Side-chain edits to a nanobody against an MmcQ-like protein

The mostly helical site on this MmcQ-like protein posed a mixed chemical problem. Aromatic and aliphatic side chains, which favor burial, lay beside carboxylates, which need water or polar partners. A nanobody had to cover the first kind without stranding the second.

Target sequence: MTLTILNDYCLSFKGALKEYPFDDTTAVYKVGNKIFALIDEERNPPRINLKCDPYYARELRELYENVTAGYHMNKKHWNTIICDRNLEDALILGWIDDSYELVYKGLSQKMKAFISNS

Starting nanobody sequence: EVQLVESGGGVVQPGGSLRLSCAASGFTISDRMLSWVRQAPGKGPEWVSAIVSRLDSTYYADSVKGRFTISRDNSKNTLYLQMNSLRPEDTALYYCAKDHISLSYFFRKISSQGTLVTVSS

Structure prediction before any mutation:
């Protein structure tokens, strides 16, 4: 997995915006002003923080050594994924889908309508 | 309400072909990564293939590469799996999935019957 693929995929979602609110190297991806992904751009291999249902967040940490509790994020709802070559790209991309969906579903109906019409 | 309905399974001889369909409702398939998973009798679940529409790319398990092709038809909101050169080890119940957390999670959340593929001589 490459940083370029992670970045391009996060930005491909409708209404996705990229910011650097903390420093010059921590990319934050938002939809409806809510974070769905966070990437530390100085890490190699890349690391991405993704939102996950708390029950399944714990299950993923048990199943994959590359998945740990979210760094500087709510550990109940966030995982950190180390995107090295031992983890299938398709899994990581699928987890980005799941994070975006989870965040999008939590937006107000007004915000969802605004994003859909943009 | 989100639903995924599989069809197209059957009984074929080794070397045969089948095309599976997954009709989606309640969401647009081009907005989501979609995958095929299978479970053989007496075995653990296995991921088979995925289509990542946002990257226009496809992914396959090593056991099916060169034999299976994943595709979609956006006008019908339907996912397909073309299975060629079928082998007895391809015998399984096949499901499509839009949630990719884990295989154990997927199989706990299944609401569809799947579609049965039997490859026997």
């Amino acid at each position: 997995m490459t940083l370029t693929i992670l970045n391009d995929y996060c930005l491909s979602f409708k209404g996705a915006l990229k910011e650097y609110p903390f420093d010059d190297t921590t990319a934050v991806y938002k939809v409806g002003n809510k974070i769905f992904a966070l990437i530390d751009e100085e890490r190699n291999p890349p690391r991405i923080n993704l939102k996950c249902d708390p029950y399944y967040a714990r299950e993923l940490r048990e199943l994959y050594e590359n998945v740990t509790a979210g760094y500087h994020m709510n550990k109940k709802h966030w995982n950190t994924i180390i995107c090295d070559r031992n983890l299938e790209d398709a899994l990581i991309l699928g987890w980005i889908d799941d994070s975006y969906e989870l965040v999008y579903k939590g937006l107000s109906q007004k915000m969802k309508a605004f994003i859909s019409n943009s | 309400e989100v639903q995924l309905v599989e069809s197209g399974g059957g009984v074929v001889q080794p070397g045969g072909s089948l095309r599976l369909s997954c009709a989606a409702s309640g969401f647009t398939i081009s907005d989501r990564m979609l995958s095929w998973v299978r479970q053989a009798p007496g075995k653990g679940p296995e991921w088979v293939s995925a289509i990542v529409s946002r990257l226009d790319s496809t992914y396959y398990a090593d056991s099916v590469k060169g034999r299976f092709t994943i595709s979609r038809d956006n006008s019908k909101n339907t996912l397909y799996l073309q299975m060629n050169s079928l082998r007895p080890e391809d015998t399984a119940l096949y499901y499509c999935a839009k949630d990719h957390i884990s295989l154990s999670y997927f199989f706990r959340k299944i609401s569809s019957q799947g579609t049965l593929v039997t490859v026997s001589s």

Every structure and effect on binding described here was computed rather than measured. Residues are numbered sequentially along each chain, not by an antibody scheme. Each step edited the working design, meaning the best nanobody so far, and was judged against it.

Step 1. I101M changed a binder residue that lay against target Y56 and L60 and made backbone hydrogen bonds to target W95 and D98. Against the starting design, predicted binding was stronger. Methionine kept those bonds and the Y56 contact, exchanging L60 for target C52 and D53, while binder R108 also engaged Y56. The unbranched chain probably adapted better to this surface, and the edit was carried forward.

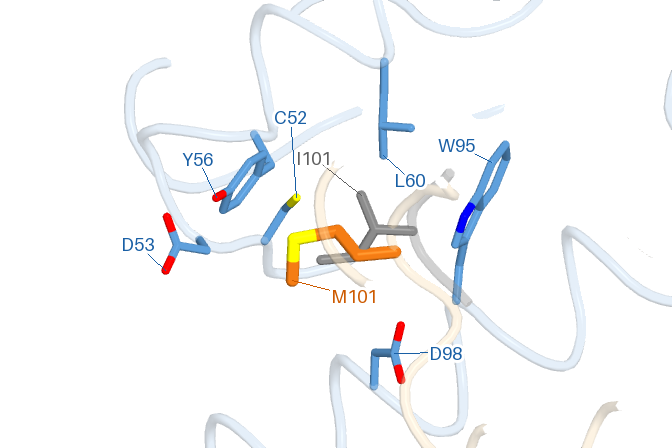
I101M is shown near target C52, D53, Y56 and L60, with the old side chain gray, the new one orange and target residues blue. Each close-up shows one of several predicted models, with close polar atoms joined by dashes; the discussion ignores those that don't recur across predictions.

Step 2. R32K/M33W/V52I/R54M altered four binder contacts. R32 had formed salt bridges with target D97, D98 and E101, and M33 had covered target A90, L93, G94 and D97. V52 had touched target Y9 and L93, and R54 target Y9, S12 and F13. With these edits, predicted binding weakened sharply, and the nanobody could not be placed reliably. Tryptophan may have been too bulky, but no single edit could be blamed.

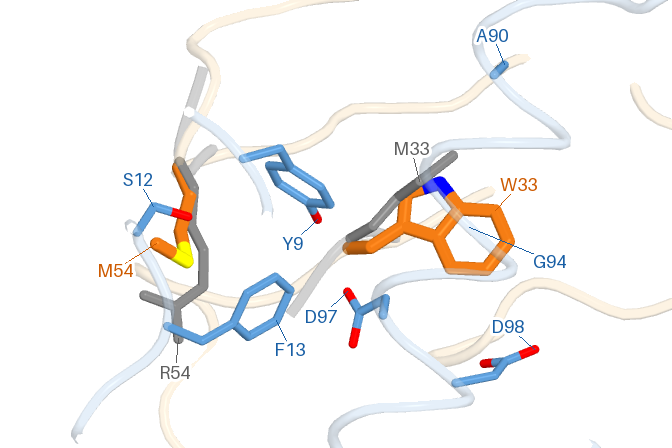
M33W and R54M are laid onto the earlier design's pose, near target Y9, F13, A90 and G94.

Step 3. M33Q put an amide in place of the binder thioether that rested on target A90, L93, G94 and D97. The variant's predicted affinity decreased. Glutamine hydrogen-bonded to the backbone of A90 and kept the backbone bond to D97, but the packing disappeared. A polar bond was apparently poor compensation for leaving a largely nonpolar patch uncovered, and methionine stayed.

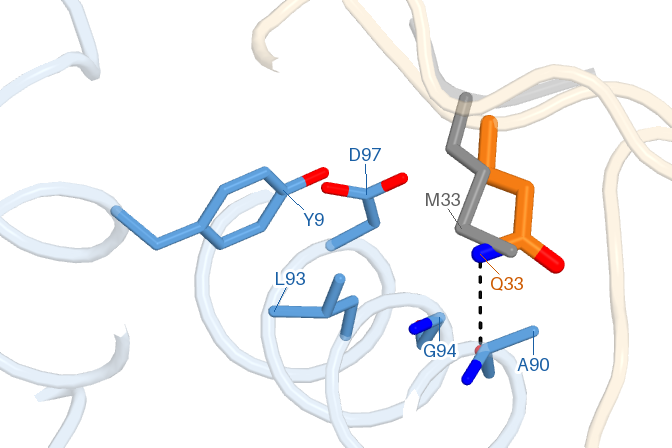
M33Q is shown with target A90, L93, G94 and D97.

Step 4. V52F/Y59I/S102R/R108I spanned the interface. Binder V52 had touched target Y9 and L93, and binder Y59 target A90 and L93. Binder S102 had only grazed target Y56, E59 and L60, whereas binder R108 contacted Y56 and paired with E59. Relative to the working design, modelled binding was far weaker. No dependable complex emerged, so crowding, lost packing and the missing salt bridge all remained possible causes.

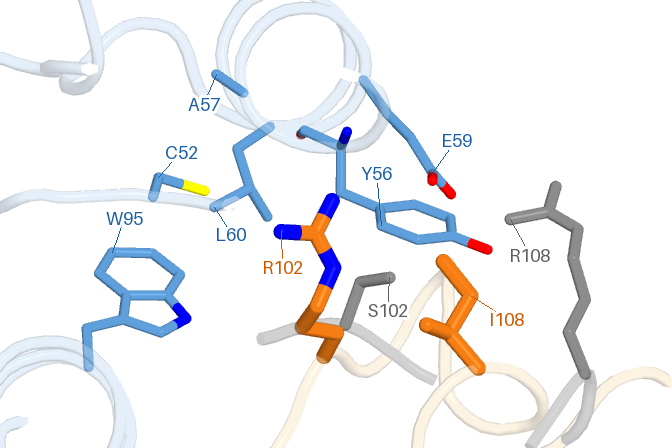
S102R and R108I are superimposed on the earlier design's pose, beside target Y56, E59 and L60.

Step 5. V52D introduced a carboxylate where the binder's valine sat against target Y9 and L93. With this edit, computed binding weakened greatly, and the bound arrangement became uncertain. Stripping water from a charge beside two hydrophobic side chains was the likely cost.

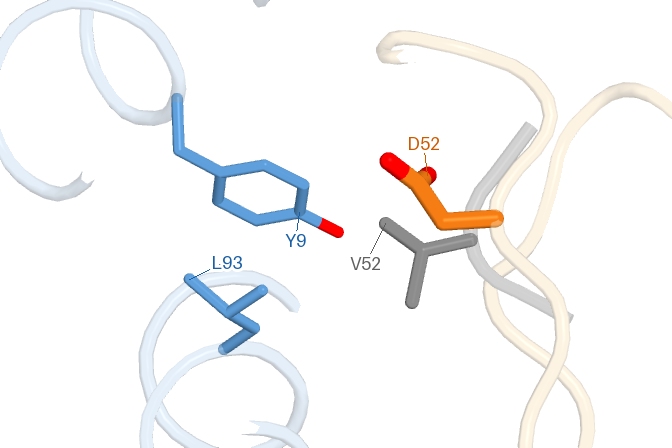
V52D is shown next to target Y9 and L93.

Step 6. D99E/M101I/S102P/Y105F reworked the binder's third hypervariable loop. Its D99 had sat near the like charge of target D98, and its M101 against target C52, D53 and Y56. Binder S102 made little contact, and binder Y105 touched target Y56. The variant's predicted affinity increased. P102 now rested on target Y56, E59 and L60, and F105 on target Y55, Y56 and E59. E99 hardly met the target, the restored I101 touched only target Y56, and binder R108 let go of that ring. Broader nonpolar contact and less repulsion plausibly outweighed the losses, although no edit was isolated. All four entered the working design.

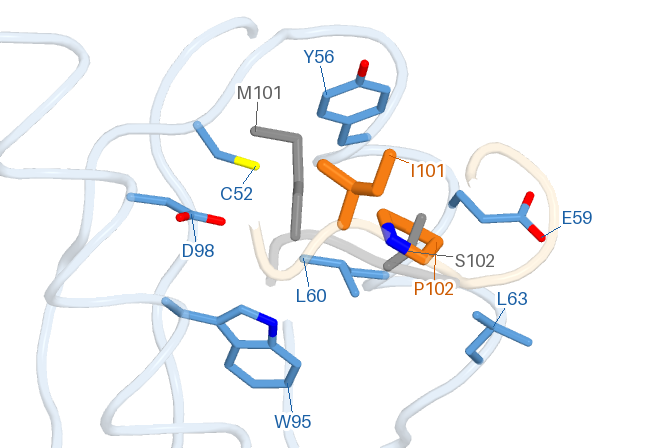
M101I and S102P are shown with target C52, Y56, E59 and L60.

Step 7. K109Q neutralized a binder lysine that only brushed target Y56. Compared with the working design, predicted binding was weaker. Glutamine both touched Y56 and hydrogen-bonded to it, so the contacts did not explain the loss. The positive charge may have been useful near an acidic target, and lysine was retained.

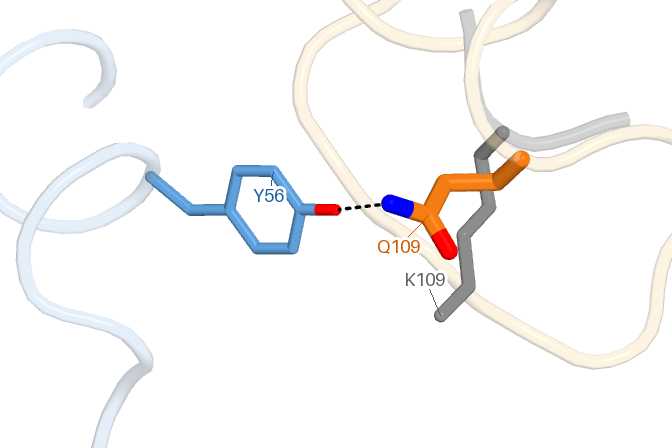
K109Q is shown beside target Y56.

Step 8. R54Y/Y59H/H100R/S104L replaced binder R54, which lay along target Y9, S12 and F13, and binder Y59, which covered target A90 and L93. It also replaced H100, which contacted target G94, W95 and D98, and S104, a hydrogen-bond partner of target E59. With these edits, expected binding fell steeply. The model gave no trustworthy placement, leaving their separate effects unknown.

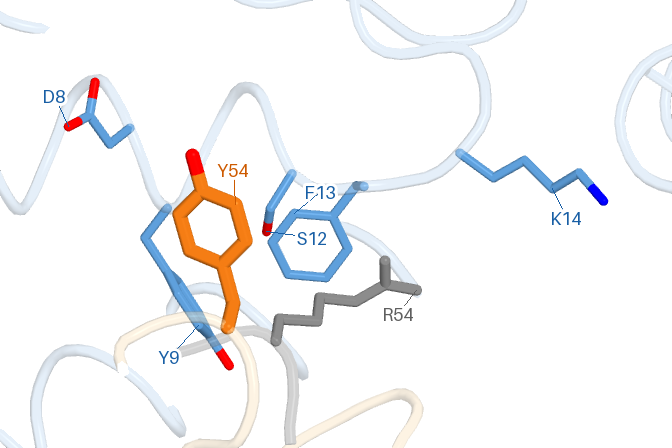
R54Y is shown near target Y9, S12, F13 and K14.

Step 9. R54K shortened the binder side chain that touched target Y9, S12 and F13 and hydrogen-bonded to the S12 backbone. The variant's computed affinity increased. Lysine still lay on Y9 and S12 but gave up F13 and the hydrogen bond. Elsewhere, binder R32 gained packing against target D97, and binder H100 a bond to the backbone of target G94. The smaller cation perhaps let the rest of the interface settle more closely. K54 joined the working design.

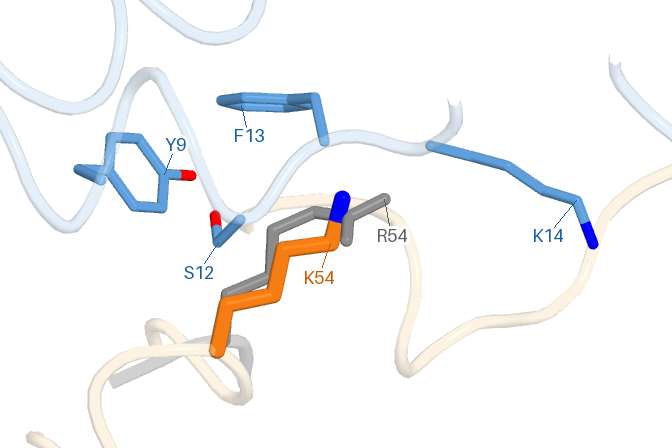
R54K is shown with target Y9, S12, F13 and K14.

Step 10. M33A/F105L/F106L/K109R trimmed binder M33, which covered the patch around target L93, and binder F105, which lay on target Y55, Y56 and E59. Binder F106 had no lasting target contact, and binder K109 very little. Against the working design, predicted binding was much weaker. A33 kept only the backbone bond to target D97, L105 lost target Y55, and R109 hydrogen-bonded to target Y56. Lost packing at position 33 would agree with step 3, though the other edits may have contributed.

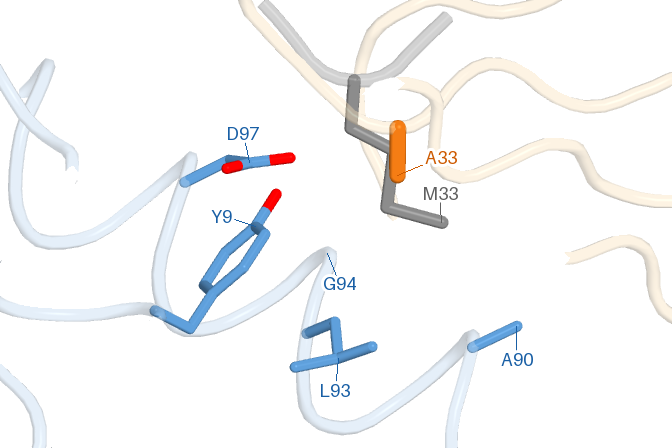
M33A is shown facing target A90, L93, G94 and D97.

Step 11. Y59T exchanged the binder ring lying over target A90 and L93 for a short, branched alcohol. With threonine, modelled binding weakened severely, and no convincing docked structure remained. The side chain was probably too short to cover the same surface.

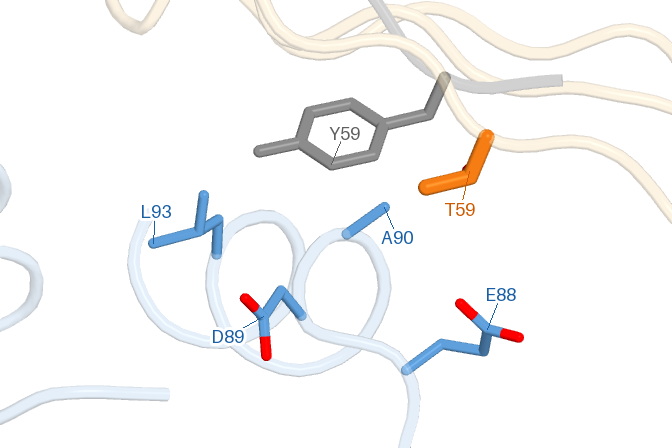
Y59T is shown near target D89, A90 and L93.

Step 12. R32Y/Y59F/P102E/S104N changed the binder arginine that bridged target D97, D98 and E101, and the tyrosine over target A90 and L93. Binder P102 and S104 had both contacted target E59. The variant's predicted affinity decreased greatly, and its orientation was unresolved. Removing a cation from one acidic patch while adding an anion beside another probably hurt. The conservative Y59F edit could not be judged in this company.

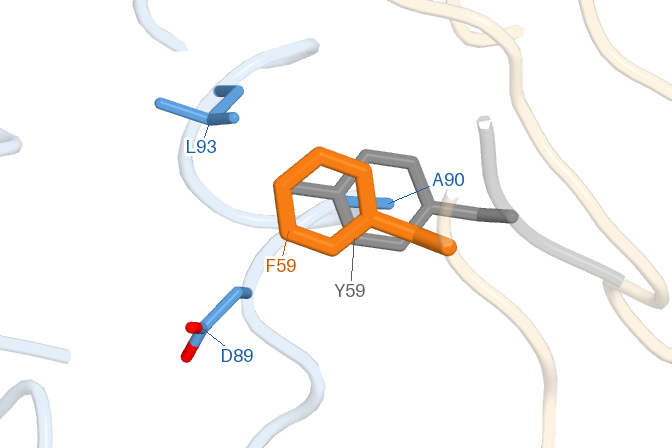
Y59F is shown beside target D89, A90 and L93.

Step 13. D31Y placed a large ring at a binder position that only skimmed target F13 and D97. Versus the working design, computed binding was far weaker, with no reliable bound geometry. The aspartate's sparse contacts did not account for this, although it may have helped shape the loop carrying binder R32 and M33.

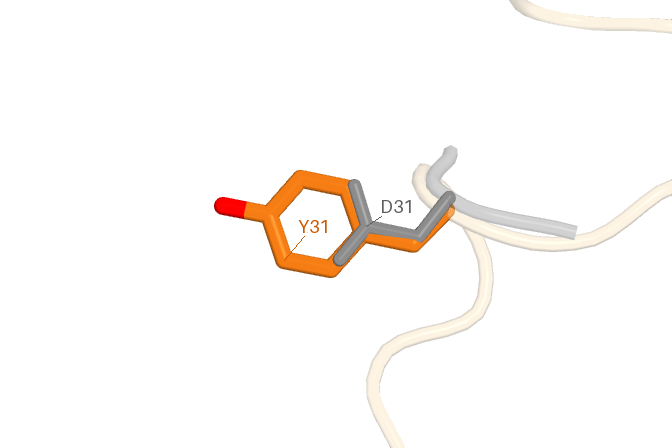
D31Y is shown with no target residue close enough to be drawn.

Step 14. H100W enlarged a binder histidine that lay on target G94 and D97 and hydrogen-bonded to target D98 and the G94 backbone. With tryptophan, predicted binding dropped sharply. The indole touched target L91 and G94, and the residue made backbone bonds to target W95 and D98, but histidine's side-chain bonds were gone. A compact polar ring seemed to suit this spot better than extra hydrophobic area.

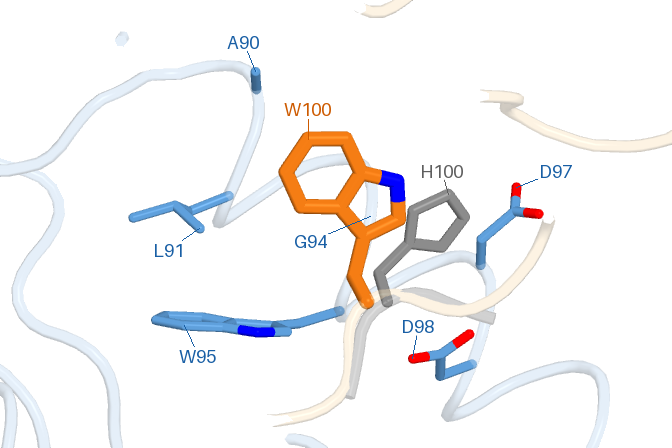
H100W is shown among target L91, G94, W95, D97 and D98.

Step 15. L55N swapped the binder leucine against target Y9 and L93 for a polar residue of similar size. The variant's expected affinity decreased by a wide margin. Asparagine found no stable contact, and binder H100 lost hydrogen bonds to target G94 and D98. As in step 5, this patch appeared to need a nonpolar partner.

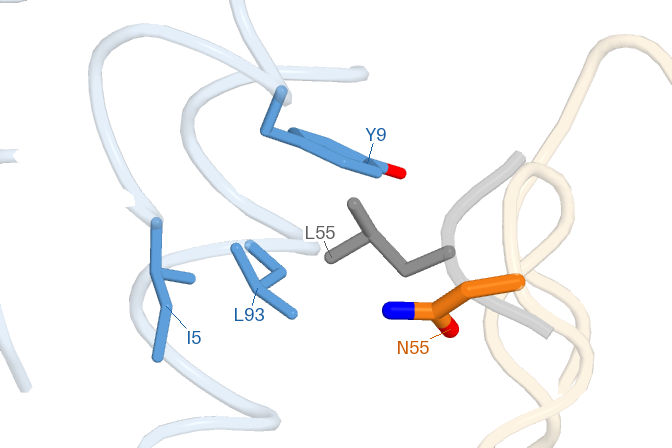
L55N is shown with target I5, Y9 and L93.

Step 16. Y59I, previously part of step 4, now replaced the binder tyrosine over target A90 and L93 on its own. Relative to the working design, predicted binding was much weaker. Isoleucine reached A90 but not L93, and binder R32 and M33 also lost some packing. Together with Y59T, this suggested that the ring's reach mattered and that hydrophobicity alone was insufficient.

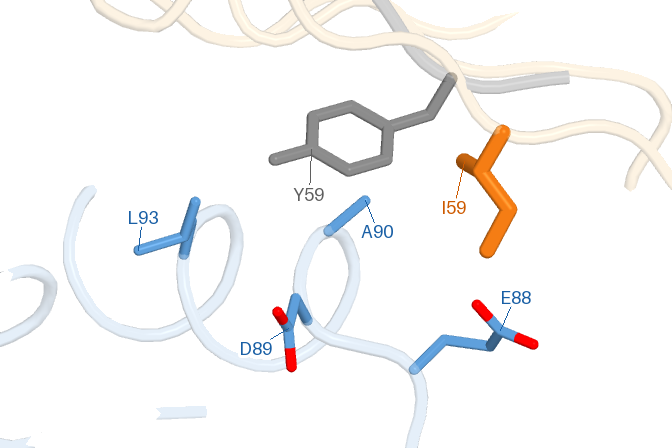
Y59I is shown next to target D89, A90 and L93.

Step 17. K109L made a hydrocarbon of the binder side chain that had scarcely reached target Y56. With leucine, modelled binding weakened greatly. The new residue did rest on Y56, but binder R32 and M33 lost packing on target D97, and binder H100 lost its bond to target G94. Both neutral replacements had added local contact yet fared worse, again pointing to a possible role for the charge.

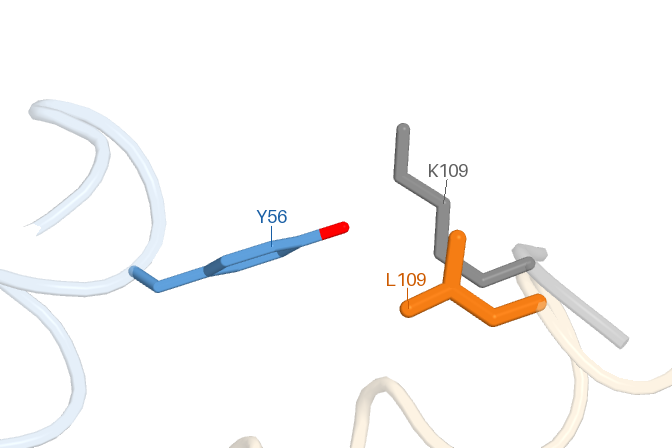
K109L is shown alongside target Y56.

Step 18. R32K/K54N/E99N/I101V edited the binder's partner for target D97, D98 and E101, along with its lysine on target Y9 and S12. Binder E99 had been marginal to the interface, and binder I101 had touched target Y56. The variant's predicted affinity decreased steeply, and no credible complex was obtained. Lysine may not have matched arginine's ability to span several carboxylates, but position 32 was never edited alone.

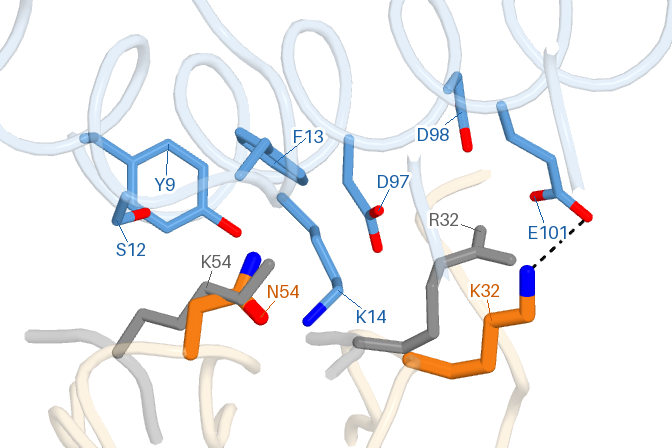
K54N and R32K are shown with target Y9, S12, D97, D98 and E101.

The best variant overall was the working design from step 9. It differed from the start by R54K/D99E/S102P/Y105F, position 101 having returned to isoleucine. It was predicted to bind far more strongly than the start, through a confidently modelled interface.

Final nanobody sequence: EVQLVESGGGVVQPGGSLRLSCAASGFTISDRMLSWVRQAPGKGPEWVSAIVSKLDSTYYADSVKGRFTISRDNSKNTLYLQMNSLRPEDTALYYCAKEHIPLSFFFRKISSQGTLVTVSS

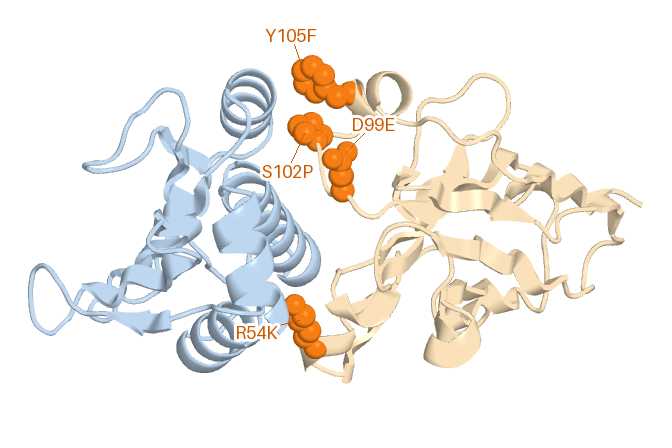
The whole final complex is shown with the target pale blue, the binder pale orange and the side chains that differ from the start as orange spheres.

The predictions favored a binder that covered target Y9, A90, L93 and G94 with largely nonpolar side chains: methionine at 33, valine at 52, leucine at 55 and tyrosine at 59. At the edge of that patch, binder position 54 did better with lysine than arginine. The acidic stretch of target D97, D98 and E101 was best met by binder R32 and the compact, hydrogen-bonding H100. Around target Y56 and E59, the favored binder loop combined I101, P102, S104 and F105 with E99, on evidence that applied only to the group. The predictions argued against polar or shortened side chains on the hydrophobic patch, tryptophan at binder position 100, tyrosine at 31 and neutral residues at 109, even where such edits added contacts.